Editing an antibody Fv against a DUF1059 domain-containing protein

The starting design is an antibody Fv that sits on its target, a DUF1059 domain-containing protein from Pseudomonadota, mainly through CDR-L1.

Target: MPSFNVRFIKTVCDDTGHEHRACQAAFKVDAASLSAAAQQAESDFCKQKGVRDWTIFADAMELRAPPALSPAWGGEHQFG

Starting design: VH: QVQLVQSGAEVKKPGASVKVSCKGSGYTFASYDMHWVRQAPGQRLEWIGEIKPRSGVAKYNQKFKGRVTLTVDISASTAYMELSSLRSEDTAVYYCARQTGEIGIDIWGQGTLVTVSS VL: DVVMTQSPLSLPVTPGEPASISCRSSQSNLAEMIIYPLNWYLQKPGQSPQLLIYGTKKQYSGVPDRFSGSGSGTDFTLKISRVEAEDVGVYYCMQEDGSTVTFGQGTKVEIK

Predicted structure:
Amino acid sequence: MPSFNVRFIKTVCDDTGHEHRACQAAFKVDAASLSAAAQQAESDFCKQKGVRDWTIFADAMELRAPPALSPAWGGEHQFG
Amino acid sequence: QVQLVQSGAEVKKPGASVKVSCKGSGYTFASYDMHWVRQAPGQRLEWIGEIKPRSGVAKYNQKFKGRVTLTVDISASTAYMELSSLRSEDTAVYYCARQTGEIGIDIWGQGTLVTVSS
Amino acid sequence: DVVMTQSPLSLPVTPGEPASISCRSSQSNLAEMIIYPLNWYLQKPGQSPQLLIYGTKKQYSGVPDRFSGSGSGTDFTLKISRVEAEDVGVYYCMQEDGSTVTFGQGTKVEIK
């Protein structure tokens, strides 16, 4: 089963007004698909943060596929 | 009763500039980022940029960088969008829209029609 | 480069029936996928857009309960449990990444 690296990111402003991307949590998720990996990571993040909605603590969920599967996962998949 | 009220319709020639105003009321103007979005006839919504009122820092859609300037006047609770070097394809309805941090864009102005014709 | 693709582009409906609109976000980077929360807007004829759903599934204040949102990965859905005549217009999905705001191409909902 493929292993996905998943990071939950929040964009924050520093003291000078510049935006930075801060990692809120990171997970390794074994899943059969990207969609399954995202669902599992969302559940894990929500459990870790004690919430039901991951968007309370993050603005984005970044998933990186295993290198061996990146070009081939789901054929010519473009997200969206 | 949050409201964004925009300036009236404009007719411009190619090469001219237009400045659209957007006055906010019913909320603390400086606390919310302001977006500008346009819609050409029969087309999708197209994001132009956003401005943070307190810092005056703006971000722009790269398509418009160099032709668009976003500004605010906090004391007048008014945001401005200026688009220069107008072309016929800039004919559109231009909207201002307020952003609430957790919600995103929530309140829109009524729109300002800008017509660019030779 | 986020691309927002809506389906269908035209949706004729009968009042009282359910309706469903899909939105998919795609990116050119095949090695990395980024999932953002998604908003839904309705633009009624002759009006400005109005927010319906934010954060993928959260109902905006004053929006009727018949509107609901969901998402799985980069696939998102707006459902109208029972369409009313006042629900006609163009529905847009929208995401804000760290740099830009991107709208879908719109789904026109109209009475059959």

All structures and binding outcomes here are computed predictions, not measurements. Numbering is sequential along each chain, not by an antibody scheme.

Light-chain M33 and I35 form backbone hydrogen bonds with target strand residues L63 and M61, while light-chain P37 rests against target W54 and T55. Heavy-chain K52 and K59 form salt bridges with target E19, as does light-chain K58 with target D53. Each step edits the baseline, the best design so far, and its edits carry forward only if they improve on it.

Step 1. With light-chain M33T and G98M, predicted binding drops. Light-chain M33 lies against target L34, and light-chain G98 grazes target E19. The variant cannot be placed reliably, so lost hydrophobic packing is only a possible cause.

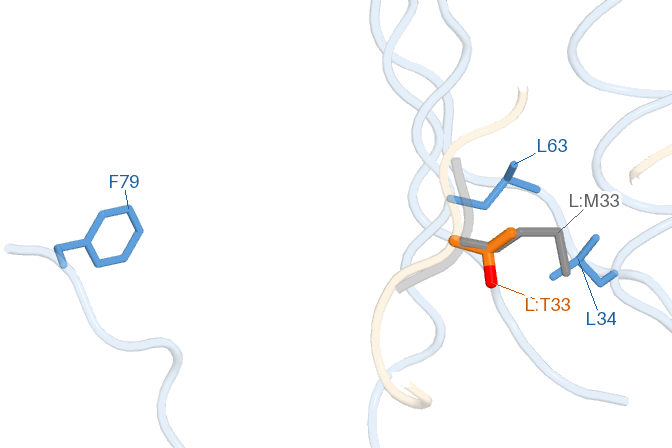
Light-chain M33T near target L34, L63 and F79, with the old side chain gray, the new one orange and target residues blue. Each close-up shows one of several predicted models, with close polar atoms joined by dashes; a bond that most other predictions lack is treated as absent in the text.

Step 2. The modeled complex suggests that heavy-chain R54K with light-chain I34V tightens binding. Neither heavy-chain residue holds a steady contact, and valine meets target E62 as isoleucine does. The pose shifts, but the contacts don't explain the gain. Both edits carry forward.

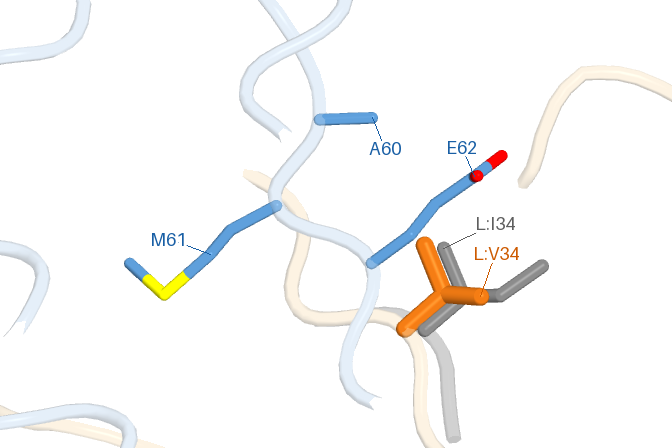
Light-chain I34V beside target A60, M61 and E62.

Step 3. Seemingly, the light-chain A31W and G55L variant has lower predicted affinity than the baseline. Tryptophan adds packing against target R64 and S70, and leucine against target T55. However, light-chain K58 loses its hydrogen bond to target T55, and light-chain P37 leaves target D59. Leucine may crowd a spot where glycine leaves room.

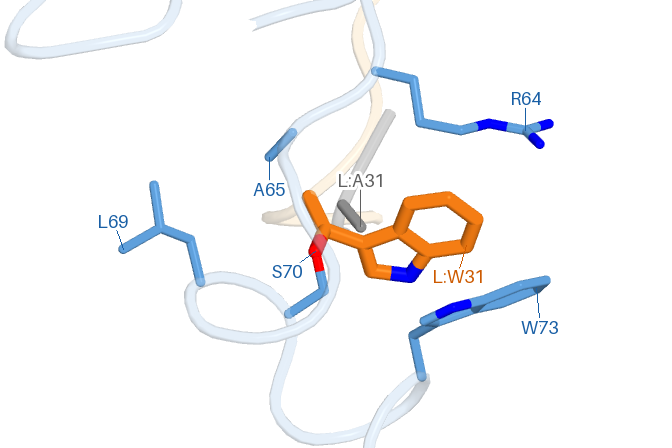
Light-chain A31W near target R64, A65 and S70.

Step 4. With light-chain A31N and M33L, predicted binding holds steady. The pose shifts and leucine adds packing against target L63, but both backbone hydrogen bonds persist, which may be why little changes. The baseline stays.

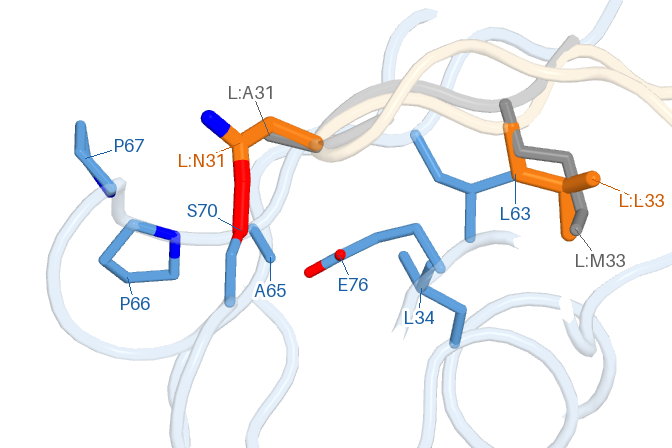
Light-chain A31N and M33L near target L34, L63 and A65.

Step 5. The modeled complex suggests that heavy-chain E102D with light-chain A31Y strengthens binding. The shorter acid keeps the salt bridge to target K10. Tyrosine retains the backbone bond to target A65 and adds packing against target S70 and P71. Either edit could be responsible, and both join the baseline.

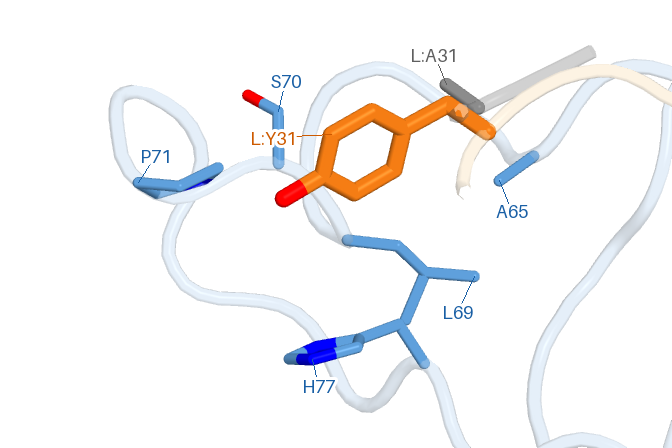
Light-chain A31Y near target A65, S70 and P71.

Step 6. The heavy-chain D102Y and light-chain Y31D variant appears to have lower predicted affinity. Both the salt bridge to target K10 and the ring's packing against target S70 and P71 disappear. Losing a polar partner for that lysine plausibly contributes, though the effects cannot be separated.

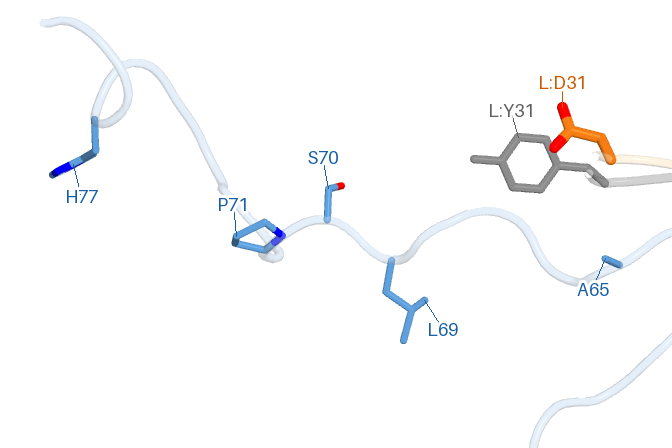
Light-chain Y31D near target A65, S70 and P71.

Step 7. With light-chain L30P and K58R, predicted binding rises. Proline gives up leucine's contact with target F79 and only brushes target L34. Arginine keeps the salt bridge to target D53 but not the hydrogen bond to target T55. These losses don't explain a gain; perhaps proline steadies the loop. Both edits are kept.

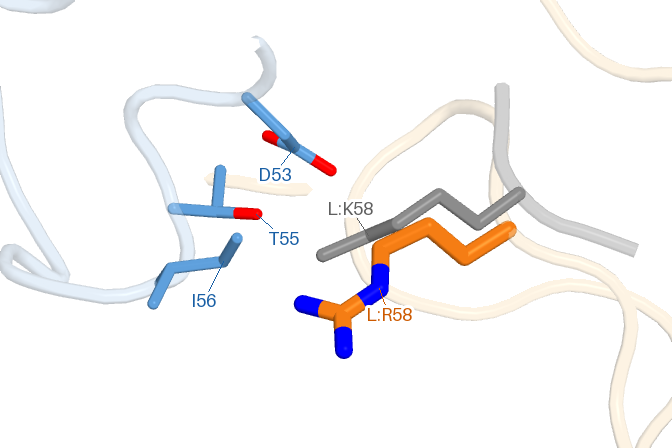
Light-chain K58R beside target D53, T55 and I56.

Step 8. The modeled complex suggests that heavy-chain S55N with light-chain M33L leaves binding about the same. Asparagine turns a glancing contact into a hydrogen bond with the target T16 backbone. Leucine covers target L34 and L63 as methionine now does, so it looks like a fair hydrophobic substitute. Neither edit is kept.

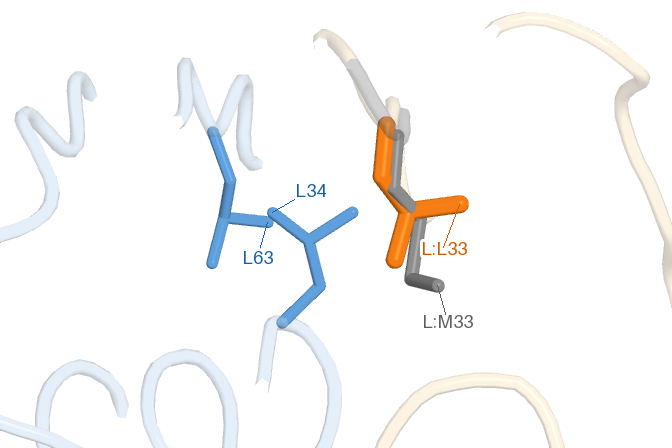
Light-chain M33L beside target L34 and L63.

Step 9. Seemingly, the light-chain Y31H and G55L variant has far lower predicted affinity. In the baseline, tyrosine rests on target A65 and glycine sits lightly against target D53 and T55. No trustworthy pose emerges, but this second setback involving G55L fits the crowding idea.

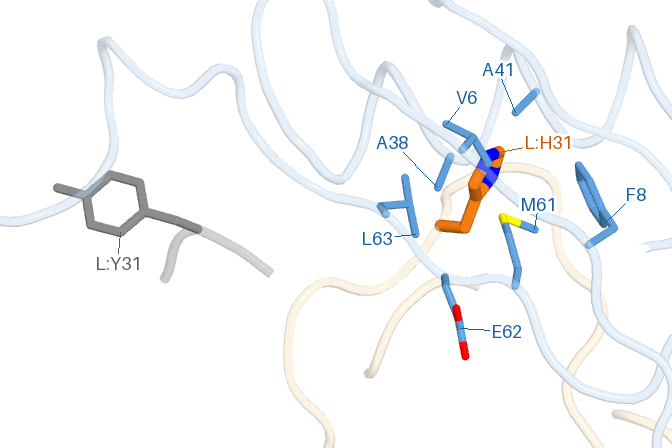
Light-chain Y31H, overlaid on the earlier design's pose, with target M61, E62 and L63 among the residues drawn.

Step 10. With light-chain E32R and P37V, predicted binding drops sharply. Arginine gains a salt bridge to target E62 but brings positive charge beside target R64. Valine gains a backbone bond to target D59 but loses proline's packing against target W54. Repulsion, lost packing or both seem to outweigh the gains, including a new salt bridge from light-chain K57 to target D53.

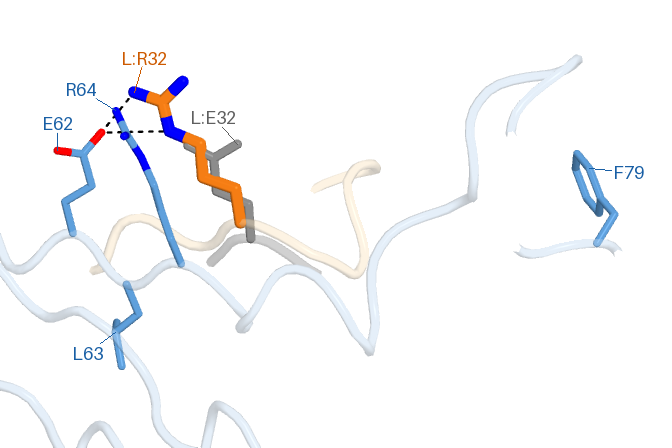
Light-chain E32R near target E62, L63 and R64.

Step 11. The modeled complex suggests that heavy-chain K52M with light-chain P30I loosens binding. Lysine lies against target C13 and pairs with target E19, whereas neutral methionine only skims them. Isoleucine, like proline, hardly reaches target L34. The lost salt bridge is the likelier cause, though loop shape may also matter.

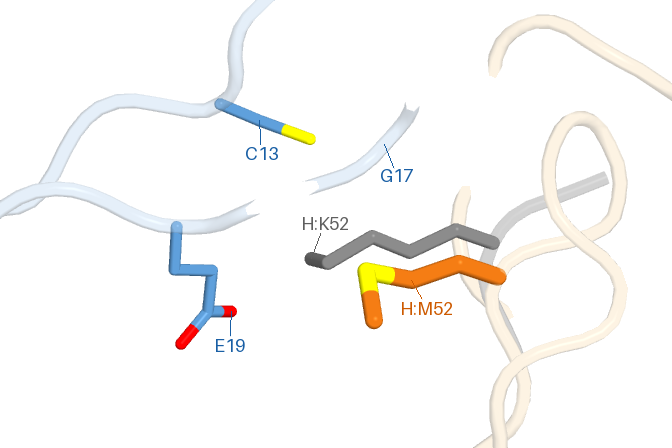
Heavy-chain K52M near target C13, G17 and E19.

Step 12. The heavy-chain V57D and light-chain Y31N variant seems about level with the baseline in predicted affinity. Aspartate brushes target G17 and H18, where valine has no steady contact. Asparagine loses the ring's packing against target A65 but keeps the backbone bond, suggesting the ring is dispensable.

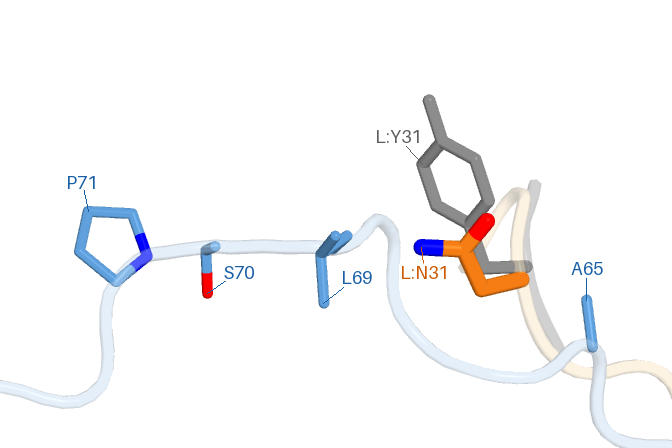
Light-chain Y31N near target A65, L69, S70 and P71.

Step 13. With light-chain Y31N and G98E, predicted binding holds steady. Asparagine again keeps the backbone bond to target A65. Where glycine only grazes target E19, glutamate pairs with target R21 but also approaches target E62, so attraction and repulsion may cancel.

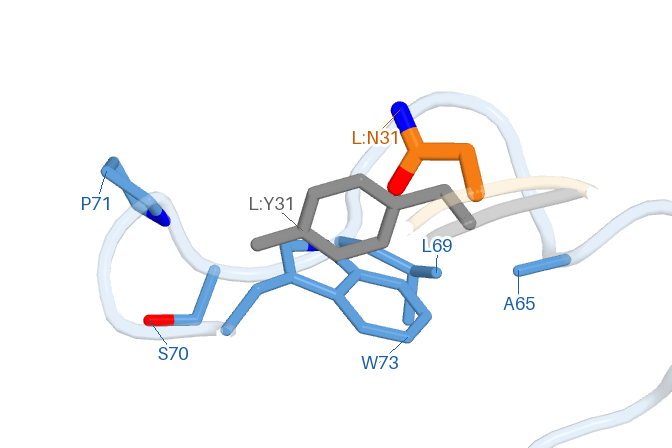
Light-chain Y31N near target A65, S70 and W73.

Step 14. The modeled complex suggests that heavy-chain S55T with light-chain I35L weakens binding. Threonine, like serine, skims target T16 and G17, and leucine keeps isoleucine's contacts with target M61 and L63. The contacts offer no explanation, though isoleucine's shape may fit better.

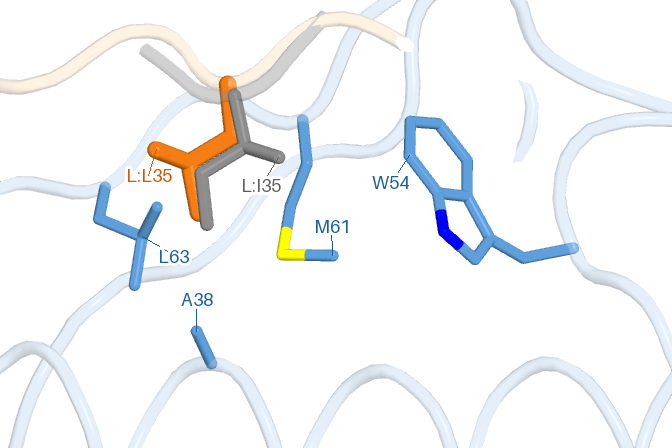
Light-chain I35L among target A38, W54, M61 and L63.

Step 15. Seemingly, the heavy-chain D102N and light-chain Y31M variant has about the baseline's predicted affinity. A hydrogen bond replaces the salt bridge to target K10, so a neutral polar partner may suffice. Methionine loses the packing against target A65 but preserves the backbone bond.

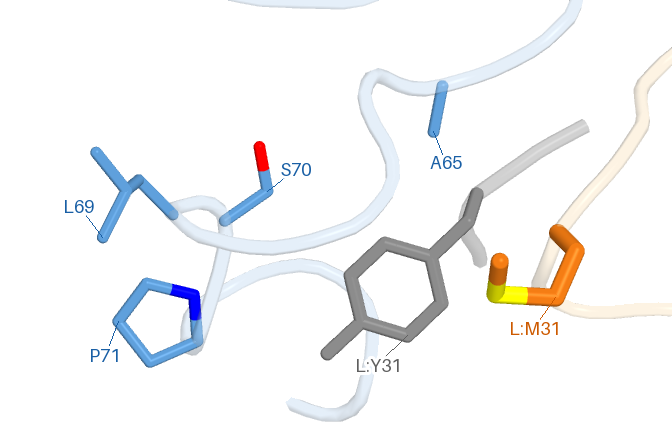
Light-chain Y31M near target A65, L69, S70 and P71.

Step 16. With light-chain M33N and G98S, predicted binding falls steeply. The variant has no dependable pose to inspect. Methionine covers target L34 and L63, while glycine hardly meets the target, so a polar side chain on that greasy patch is the main suspect. As in step 1, though, light-chain G98 changes too.

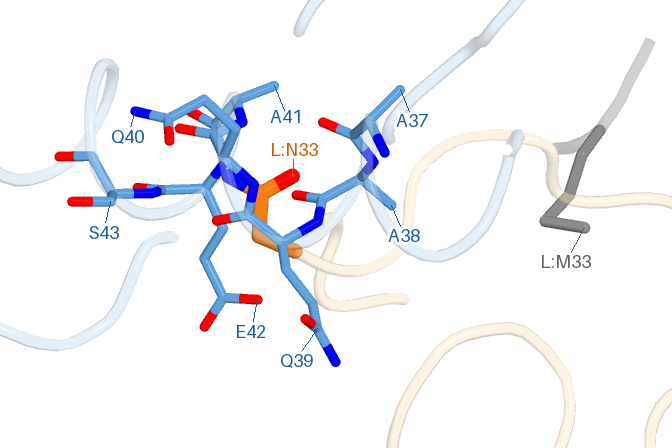
Light-chain M33N, overlaid on the earlier design's pose, with target A37 through S43.

Step 17. The modeled complex suggests that light-chain I35T with Y36F loosens binding greatly. Threonine keeps the backbone bond and packing with target M61 but loses target L63. Phenylalanine meets target A60 as tyrosine does. That points toward the smaller, more polar threonine, without ruling out the missing tyrosine hydroxyl.

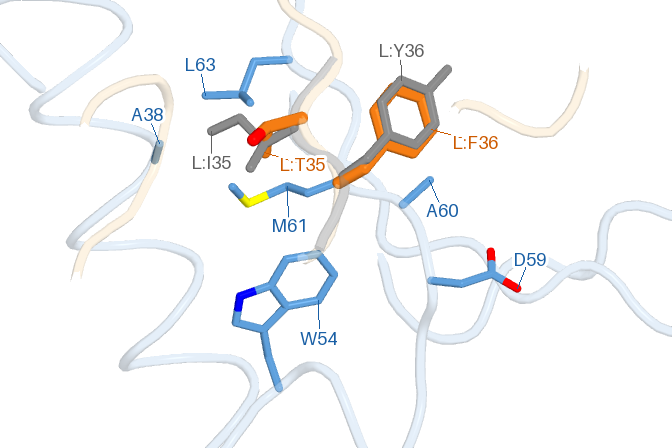
Light-chain I35T and Y36F near target A60, M61 and L63.

Step 18. The light-chain I35M and Y36V variant appears to have lower predicted affinity. Methionine keeps isoleucine's contacts and adds target A38, and valine still meets target A60. However, light-chain P37 loses target D59, so the new shapes may unsettle the neighboring stretch of loop.

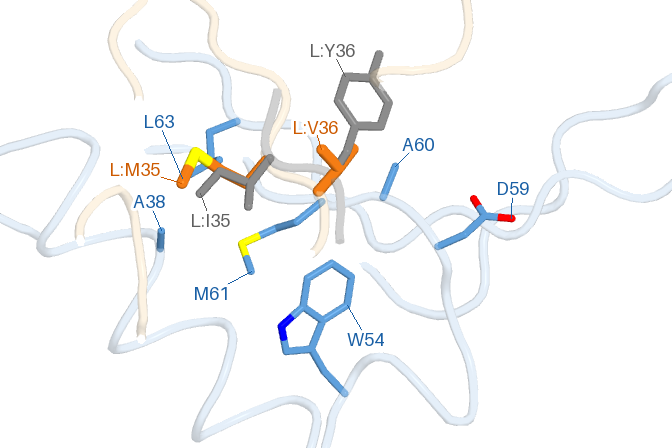
Light-chain I35M and Y36V near target A38, D59, A60 and M61.

The best design is the one from step 7, carrying heavy-chain R54K and E102D and light-chain L30P, A31Y, I34V and K58R. Its predicted binding is far better than the starting design's, with moderate confidence in the modeled interface.

Final design: VH: QVQLVQSGAEVKKPGASVKVSCKGSGYTFASYDMHWVRQAPGQRLEWIGEIKPKSGVAKYNQKFKGRVTLTVDISASTAYMELSSLRSEDTAVYYCARQTGDIGIDIWGQGTLVTVSS VL: DVVMTQSPLSLPVTPGEPASISCRSSQSNPYEMVIYPLNWYLQKPGQSPQLLIYGTKRQYSGVPDRFSGSGSGTDFTLKISRVEAEDVGVYYCMQEDGSTVTFGQGTKVEIK

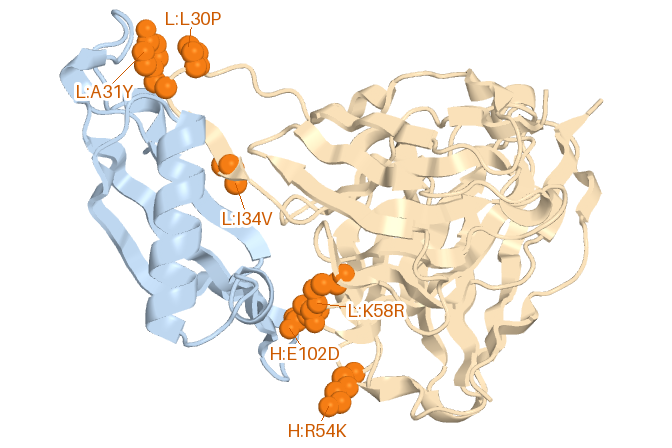
The final complex, with the target pale blue, the binder pale orange and side chains that differ from the start as orange spheres.

The predictions favor a CDR-L1 whose backbone bonds to target A65, L63 and M61 through light-chain positions 31, 33 and 35. Since edits come in pairs, individual preferences are inferences. On the light chain, they are methionine or leucine at 33 against target L34 and L63, and isoleucine at 35 against target M61 and L63. Light-chain Y36 and P37 are best left covering target A60 and W54, while light-chain 31 accepts tyrosine, asparagine or methionine.

Around that core, the predictions favor heavy-chain K52 and K59 facing target E19, light-chain R58 facing target D53, and aspartate or asparagine at heavy-chain 102 facing target K10. They argue against removing the heavy-chain K52 charge and, on the light chain, against small polar residues at 33 or 35, bulk at 55, and E32R combined with P37V. Extra contacts alone do not reliably improve predicted binding.